The binder covers a patch of the SH3 domain-binding glutamic acid-rich-like protein where a helix leads through a loop into a strand. The surface is rich in glutamates and exposes stretches of backbone for hydrogen bonding.

Target sequence: MVIRVFIASSSGFVAIKKKQQDVVRFLEANKIEFEEVDITMSEEQRQWMYKNVPPEKKPAQGNPLPPQIFNGDRYCGDYDSFFESKESNTVFSFLGLKPRLTSKVGKSYLILV

Starting nanobody (VHH): EVQLVESGGGLVQPGGSLRLSCAASGFTISDYVWSWVRQAPGKGLEWIGRILSFGVTDYNPSLKSLVTISRDNSKNTLYLQMNSLRAEDTATYYCARGRKGIHTGGIEALAYWGQGTTVTVSS

Predicted structure:
Amino acid sequence: MVIRVFIASSSGFVAIKKKQQDVVRFLEANKIEFEEVDITMSEEQRQWMYKNVPPEKKPAQGNPLPPQIFNGDRYCGDYDSFFESKESNTVFSFLGLKPRLTSKVGKSYLILV
Amino acid sequence: EVQLVESGGGLVQPGGSLRLSCAASGFTISDYVWSWVRQAPGKGLEWIGRILSFGVTDYNPSLKSLVTISRDNSKNTLYLQMNSLRAEDTATYYCARGRKGIHTGGIEALAYWGQGTTVTVSS
């Protein structure tokens, strides 16, 4: 399964943009493989995100805000829970990944023809 | 239109150094994951390394002591610095770009390729 970070590329809210960048920058710095899912560009993906954030994690008013982090279809959390996982050194568990030694599966260094 | 033009190849003596360039046009290079790949004569493709959208580099473990990938966003250009070159480093060297928002590694993730620049290491 692939880590998916739901983002809004055209968000007018600076705080949302900064949170999205913090997630992406952290995942890149730790060489964690992931995909960005841009809800600005796809109403289908926006509705999927709204539907698939667990009810107990949804805001009392309105819709969940990006960034939202999934492992495949499994919900990992929002920015606040991601931040807490960094502070408690539980990021790999938060993402549903094996310890760092096993996180680089499937990369090809050589393709034999 | 996406254009990738590698340059800087040529003949170099064993033990020498060489810097390859990849000039990109049609898009901003920092929006993508970029890789360098090489193909020695009669051999398959070998992934050298990549530079991620925020500048983190990741290398083929067998080559990481010999190579450095960098970029200059103001020139929209990627670089491959190679040191301590050996005859087995003779190859055609390609730069290649991943798809936007795809932060997976390996040759299989590369969508656009340059035409390559040839490096010959010979005394």

Numbering is sequential along each chain, and target residues are always identified as such. The binder's CDR2 lies against target V24, R25, E28 and K31, while CDR3 runs along target E33 to E36. Each trial is compared with the reference, the best design up to that point. All structures and binding outcomes are computational estimates, and none has been measured.

## Trial 1: L52→Y/F54→T

In CDR2, L52 rests against target E28, and F54 covers target V24, R25 and E28. The substitutions make predicted binding weaker. No reliable pose emerges, so the loss cannot be traced to either change.

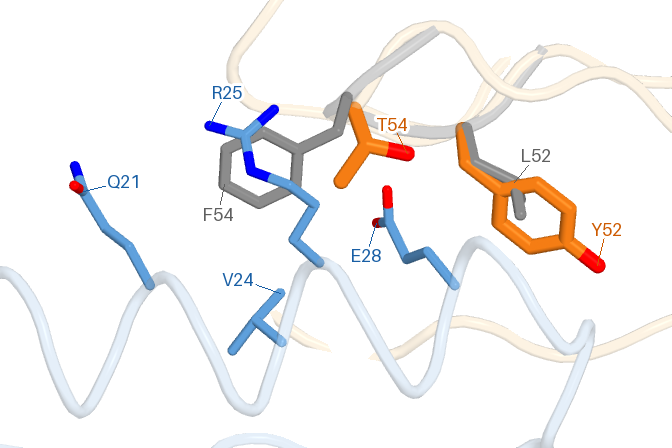
L52→Y/F54→T is overlaid on the reference pose near target Q21, V24, R25 and E28, with old side chains gray, new ones orange and target residues blue. The close-ups each come from a single predicted structure, whose polar contacts are dashed; only those that persist from model to model count as bonds in the text.

## Trial 2: S53→Y/G105→A

S53 in CDR2 hydrogen-bonds to target E28, and G105 in CDR3 makes a backbone hydrogen bond to target E33. The variant's computed affinity rises above that of the reference, and both substitutions are carried forward. Both positions keep their backbone bonds, and Y53 trades a side-chain bond to target E28 for packing. Elsewhere, D58 loses its salt bridge to target K31, and H103 its packing against target E28. Added packing or a stiffer CDR3 may outweigh these losses, but neither substitution is tested alone.

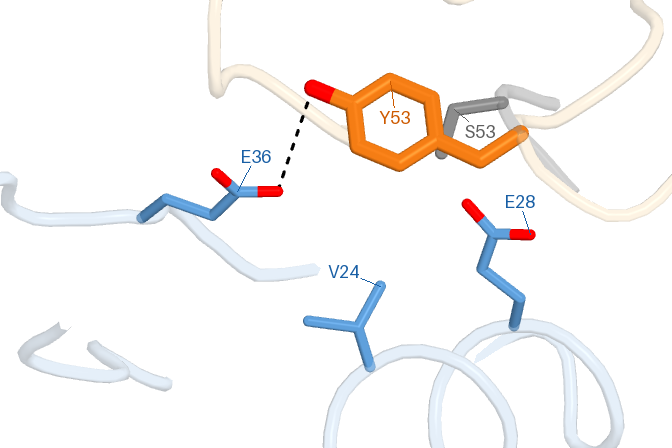
S53→Y is shown with target V24, E28 and E36.

## Trial 3: L52→H/I102→N

L52 contacts target E28, and I102 in CDR3 lies against target E35. This variant is predicted to be a far weaker binder and cannot be placed with confidence. Both changes make a nonpolar contact polar, which may spoil the packing.

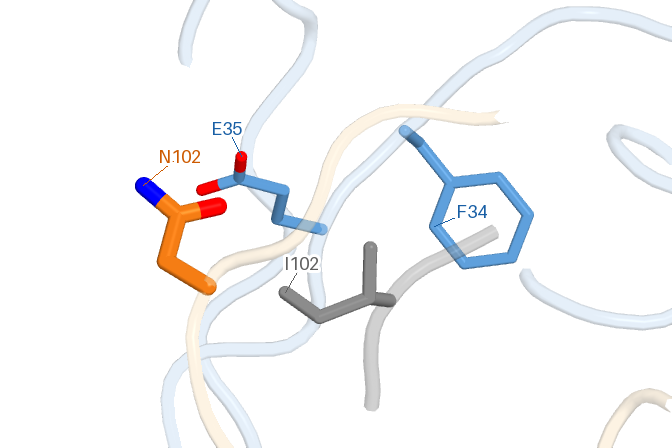
I102→N is overlaid on the reference pose beside target F34 and E35.

## Trial 4: T104→M/G106→L

In CDR3, T104 touches target E33, while G106 has no lasting target contact. Modelled affinity goes down. M104 additionally reaches target V2, but L106 finds no steady partner, the binder shifts, and F54 loses a contact with target Q21. Replacing the flexible glycine may distort the loop, although the two effects are not separated.

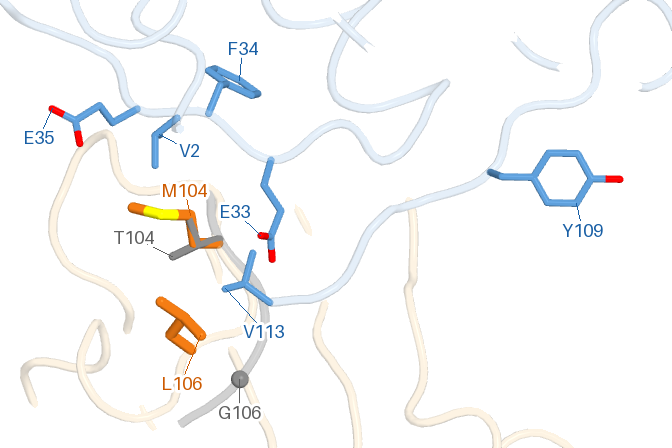
T104→M/G106→L is shown with target residues including V2, E33, F34 and E35.

## Trial 5: Y53→R/F54→Y

Y53 leans on target E28, and F54 spans target Q21, V24, R25 and E28 on the helix. The pair is harmful to predicted binding. R53 forms a salt bridge with target E36 but stops packing against target E28, and Y54 misses target Q21. The new charge pair apparently does not repay the lost packing.

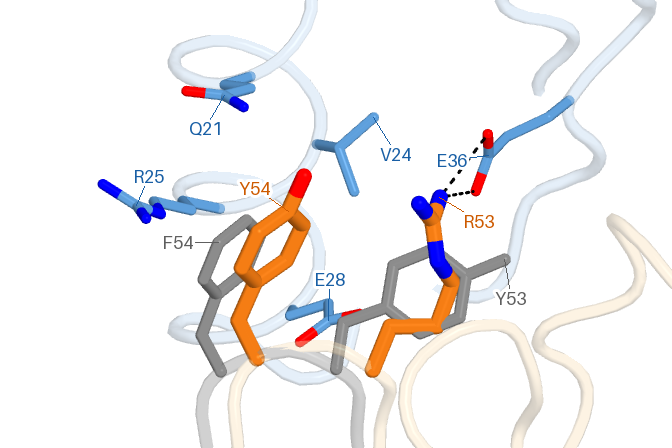
Y53→R/F54→Y is shown with target Q21, V24, R25, E28 and E36.

## Trial 6: L52→Y

L52, which sits against target E28, now changes alone. With tyrosine in place, the binder is expected to bind far worse. Y52 still meets target E28, but Y53 no longer packs there, and both V56 and the T57 backbone lose their contacts with target K31. The larger ring probably displaces neighbouring parts of CDR2.

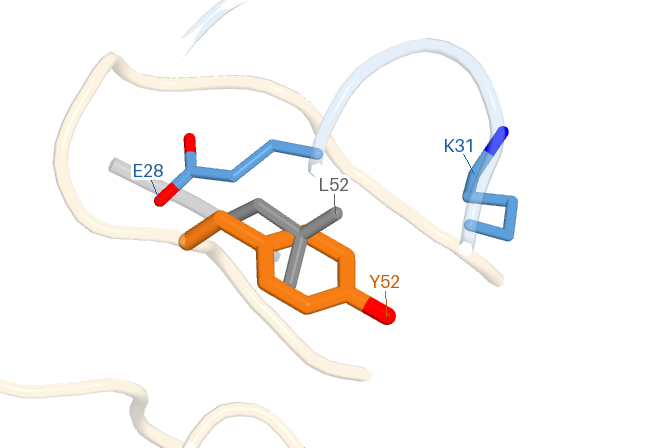
L52→Y is shown with target E28 and K31.

## Trial 7: H103→Y

H103 in CDR3 hydrogen-bonds to target E28 and E36, lies against target F34 and E36, and pairs its backbone with that of target F34. Tyrosine makes predicted binding much weaker. No dependable pose results, but the longer side chain plausibly cannot reproduce the imidazole's bonding geometry between the glutamates.

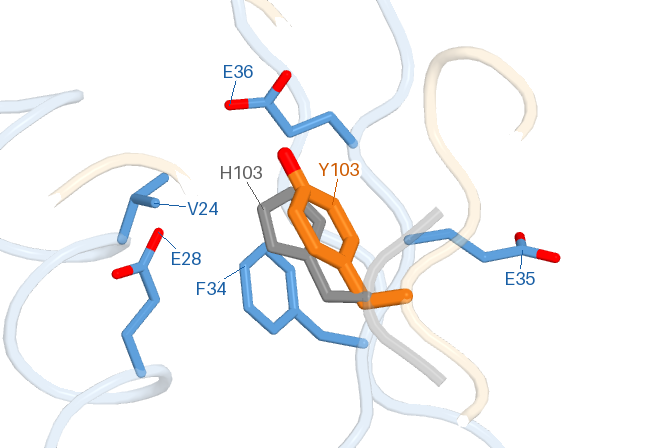
H103→Y is shown with target V24, E28, F34, E35 and E36.

## Trial 8: T104→E

T104 rests on target E33. The variant's computed affinity sinks far below that of the reference, and its placement is uncertain. Repulsion from target E33 and E35 is a likely cause.

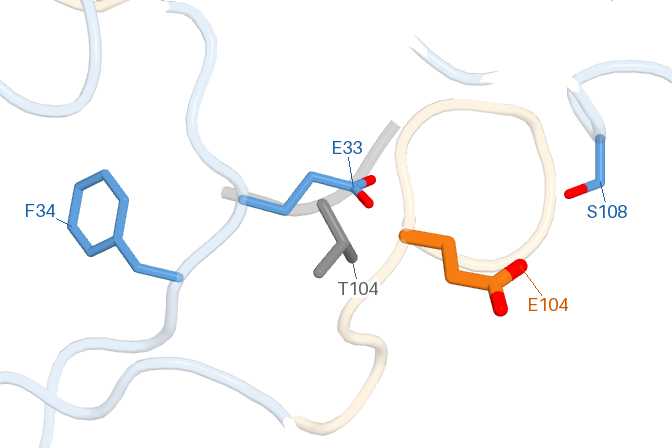
T104→E is overlaid on the reference pose near target E33, F34 and S108.

## Trial 9: D58→S

D58 in CDR2 lies against target K31. The serine variant is modelled as a weaker binder. S58 holds no stable contact, the pose moves, and H103 loses its hydrogen bond to target E28. An aspartate beside the lysine may help orient the whole binder.

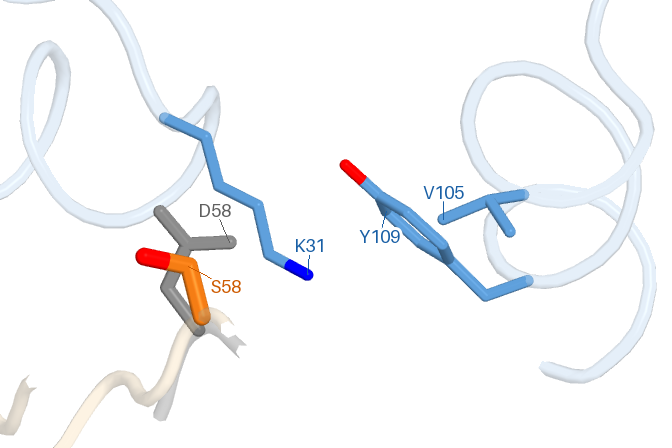
D58→S is shown with target K31, V105 and Y109.

## Trial 10: T104→Y

T104, in contact with target E33, is exchanged for an aromatic residue. Predicted affinity goes up, and the variant becomes the reference. Y104 packs against target V2 and E33 and hydrogen-bonds to target E35. Tyrosine seems to suit this mixed surface, offering a ring to the valine and a hydroxyl to the carboxylate.

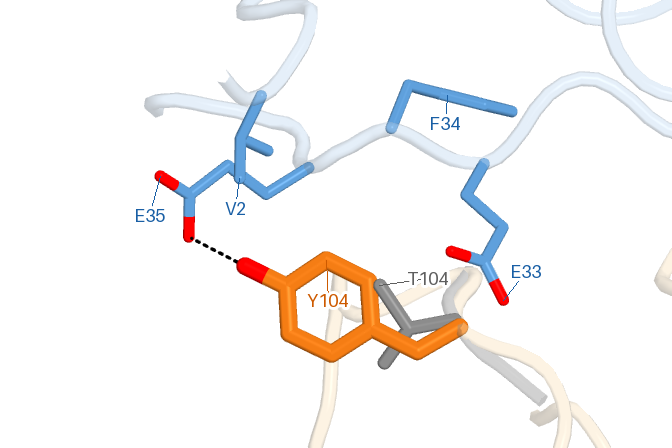
T104→Y is shown with target V2, E33, F34 and E35.

## Trial 11: Y53→G

In the new reference, Y53 keeps its backbone bond to target E28 while touching and hydrogen-bonding to target E36. Glycine is severely harmful to computed binding and leaves no trustworthy pose. Removing the side chain may both open a gap and make CDR2 too flexible.

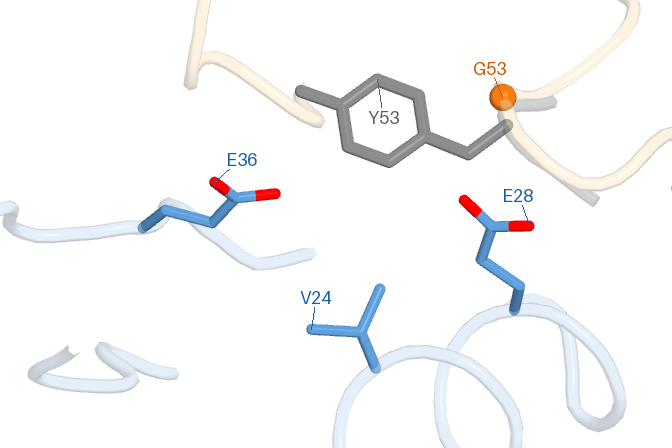
Y53→G is overlaid on the reference pose near target V24, E28 and E36.

## Trial 12: Y53→L

The same tyrosine, contacting target E28 and E36, becomes aliphatic. With leucine in place, the binder is expected to bind better, and L53 is kept. It retains only the backbone bond to target E28, so the contacts do not explain the gain. Leucine may simply support the loop's bound shape better.

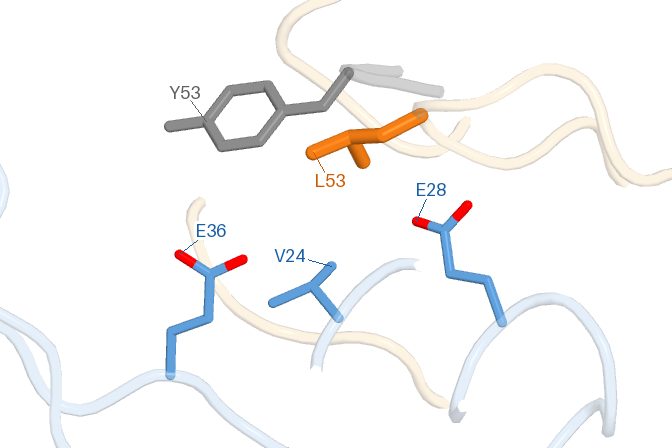
Y53→L is shown with target V24, E28 and E36.

## Trial 13: G106→R

G106 has no persistent partner on the target. Arginine makes predicted binding weaker, even though it forms a salt bridge with target E33. As in trial 4, the loop may depend on glycine's small size or backbone freedom.

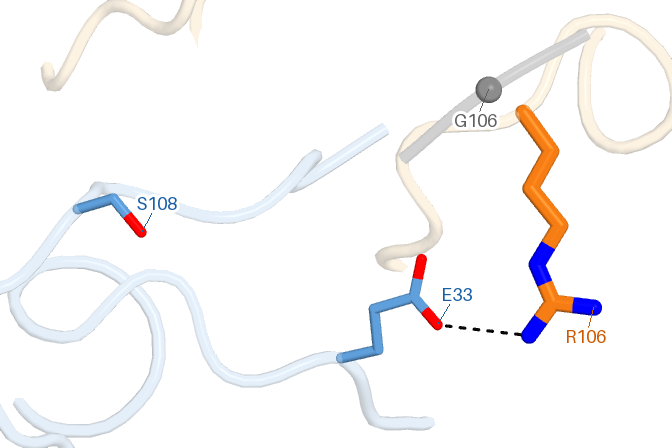
G106→R is shown with target E33 and S108.

## Trial 14: L52→H/F54→Y

L52 touches target E28, while F54 covers target Q21, V24 and R25 and makes a backbone bond to target E28. The variant's modelled affinity falls far below that of the reference, with no well-defined pose. Each substitution has appeared in another unfavorable pair, but neither is isolated. Added polarity against the helix may be responsible.

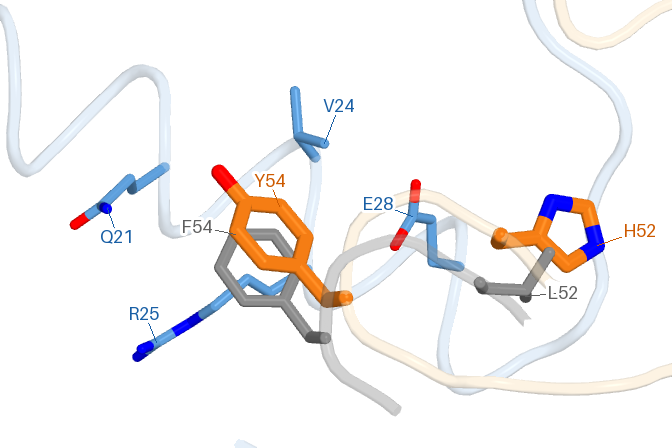
L52→H/F54→Y is shown with target Q21, V24, R25 and E28.

## Trial 15: I102→L

I102 only grazes target F34 and E35. The leucine variant is predicted to be a far weaker binder, and its position is unresolved. Such light contacts do not account for the loss. Isoleucine's β-branching may keep the backbone extended, helping G101 and H103 pair with the target's backbone.

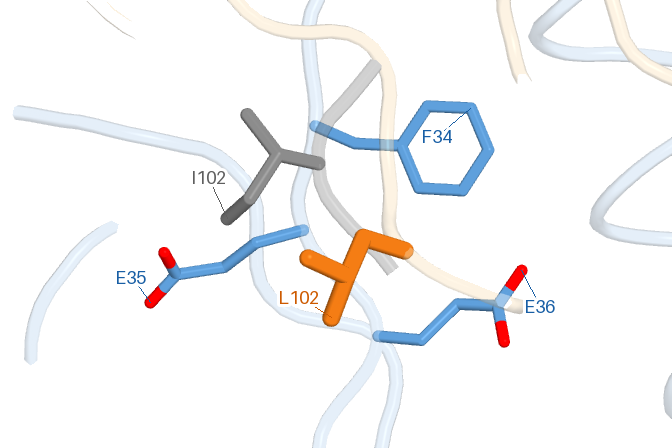
I102→L is overlaid on the reference pose near target F34, E35 and E36.

## Trial 16: T57→E/D58→G

Both CDR2 residues engage target K31, T57 through a backbone hydrogen bond and D58 through packing. Computed affinity drops sharply, and no reliable complex is obtained. Losing the aspartate probably contributes, given trial 9, but the glutamate's share is unknown.

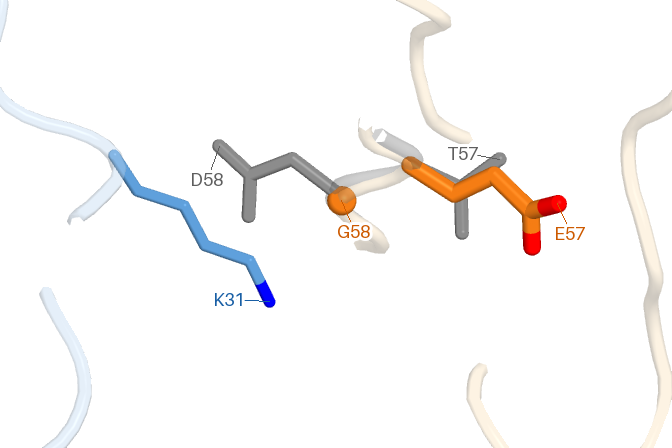
T57→E/D58→G is overlaid on the reference pose beside target K31.

## Trial 17: V56→H

V56 in CDR2 nestles against target E28 and K31. Histidine is very harmful to predicted binding, and the model settles on no clear pose. A larger, polar ring may not fit where valine meets the aliphatic stems of these side chains.

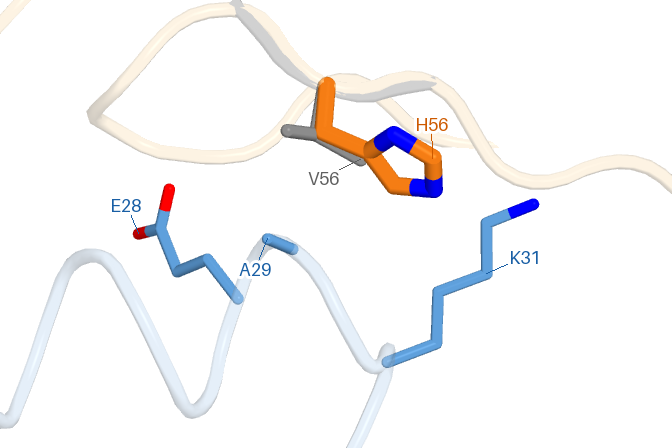
V56→H is overlaid on the reference pose near target E28, A29 and K31.

## Final design and target preferences

The best design is that of trial 12, carrying S53→L/T104→Y/G105→A relative to the start. Its predicted binding is far better than the starting design's, and its interface is modelled with moderate confidence.

Final sequence: EVQLVESGGGLVQPGGSLRLSCAASGFTISDYVWSWVRQAPGKGLEWIGRILLFGVTDYNPSLKSLVTISRDNSKNTLYLQMNSLRAEDTATYYCARGRKGIHYAGIEALAYWGQGTTVTVSS

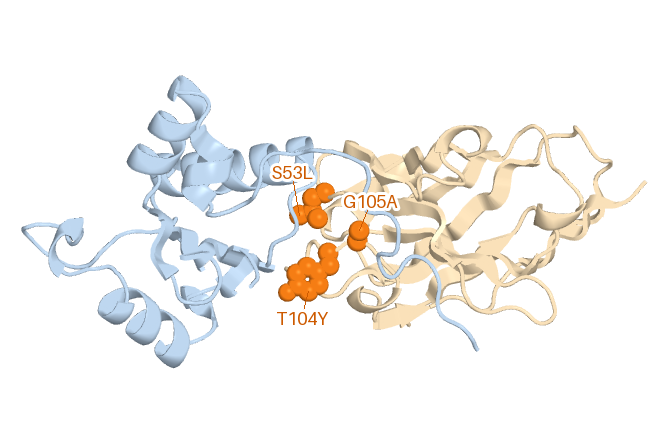
The final complex is shown with the target pale blue, the binder pale orange and the side chains that differ from the start as orange spheres.

Against the target helix and the loop after it, the predictions favor a largely nonpolar CDR2: L52 and V56 on target E28, leucine at 53, and F54 across target Q21, V24 and R25. The T57 backbone and an aspartate at 58 hold target K31.

Along target E33 to E36, they favor a CDR3 that makes backbone hydrogen bonds through G101, H103 and A105. Its preferred side chains are a β-branched isoleucine at 102, a hydrogen-bonding histidine at 103, and a tyrosine at 104 that reaches both target V2 and E35, with glycine retained at 106.

The predictions disfavor rings at binder positions 52 and 56, glycine at 53, a shortened side chain at 58, leucine at 102, tyrosine at 103 and negative charge at 104. Although the patch is acidic, both arginine-bearing variants rank lower despite new salt bridges, which suggests that fit and loop shape matter more here than added positive charge.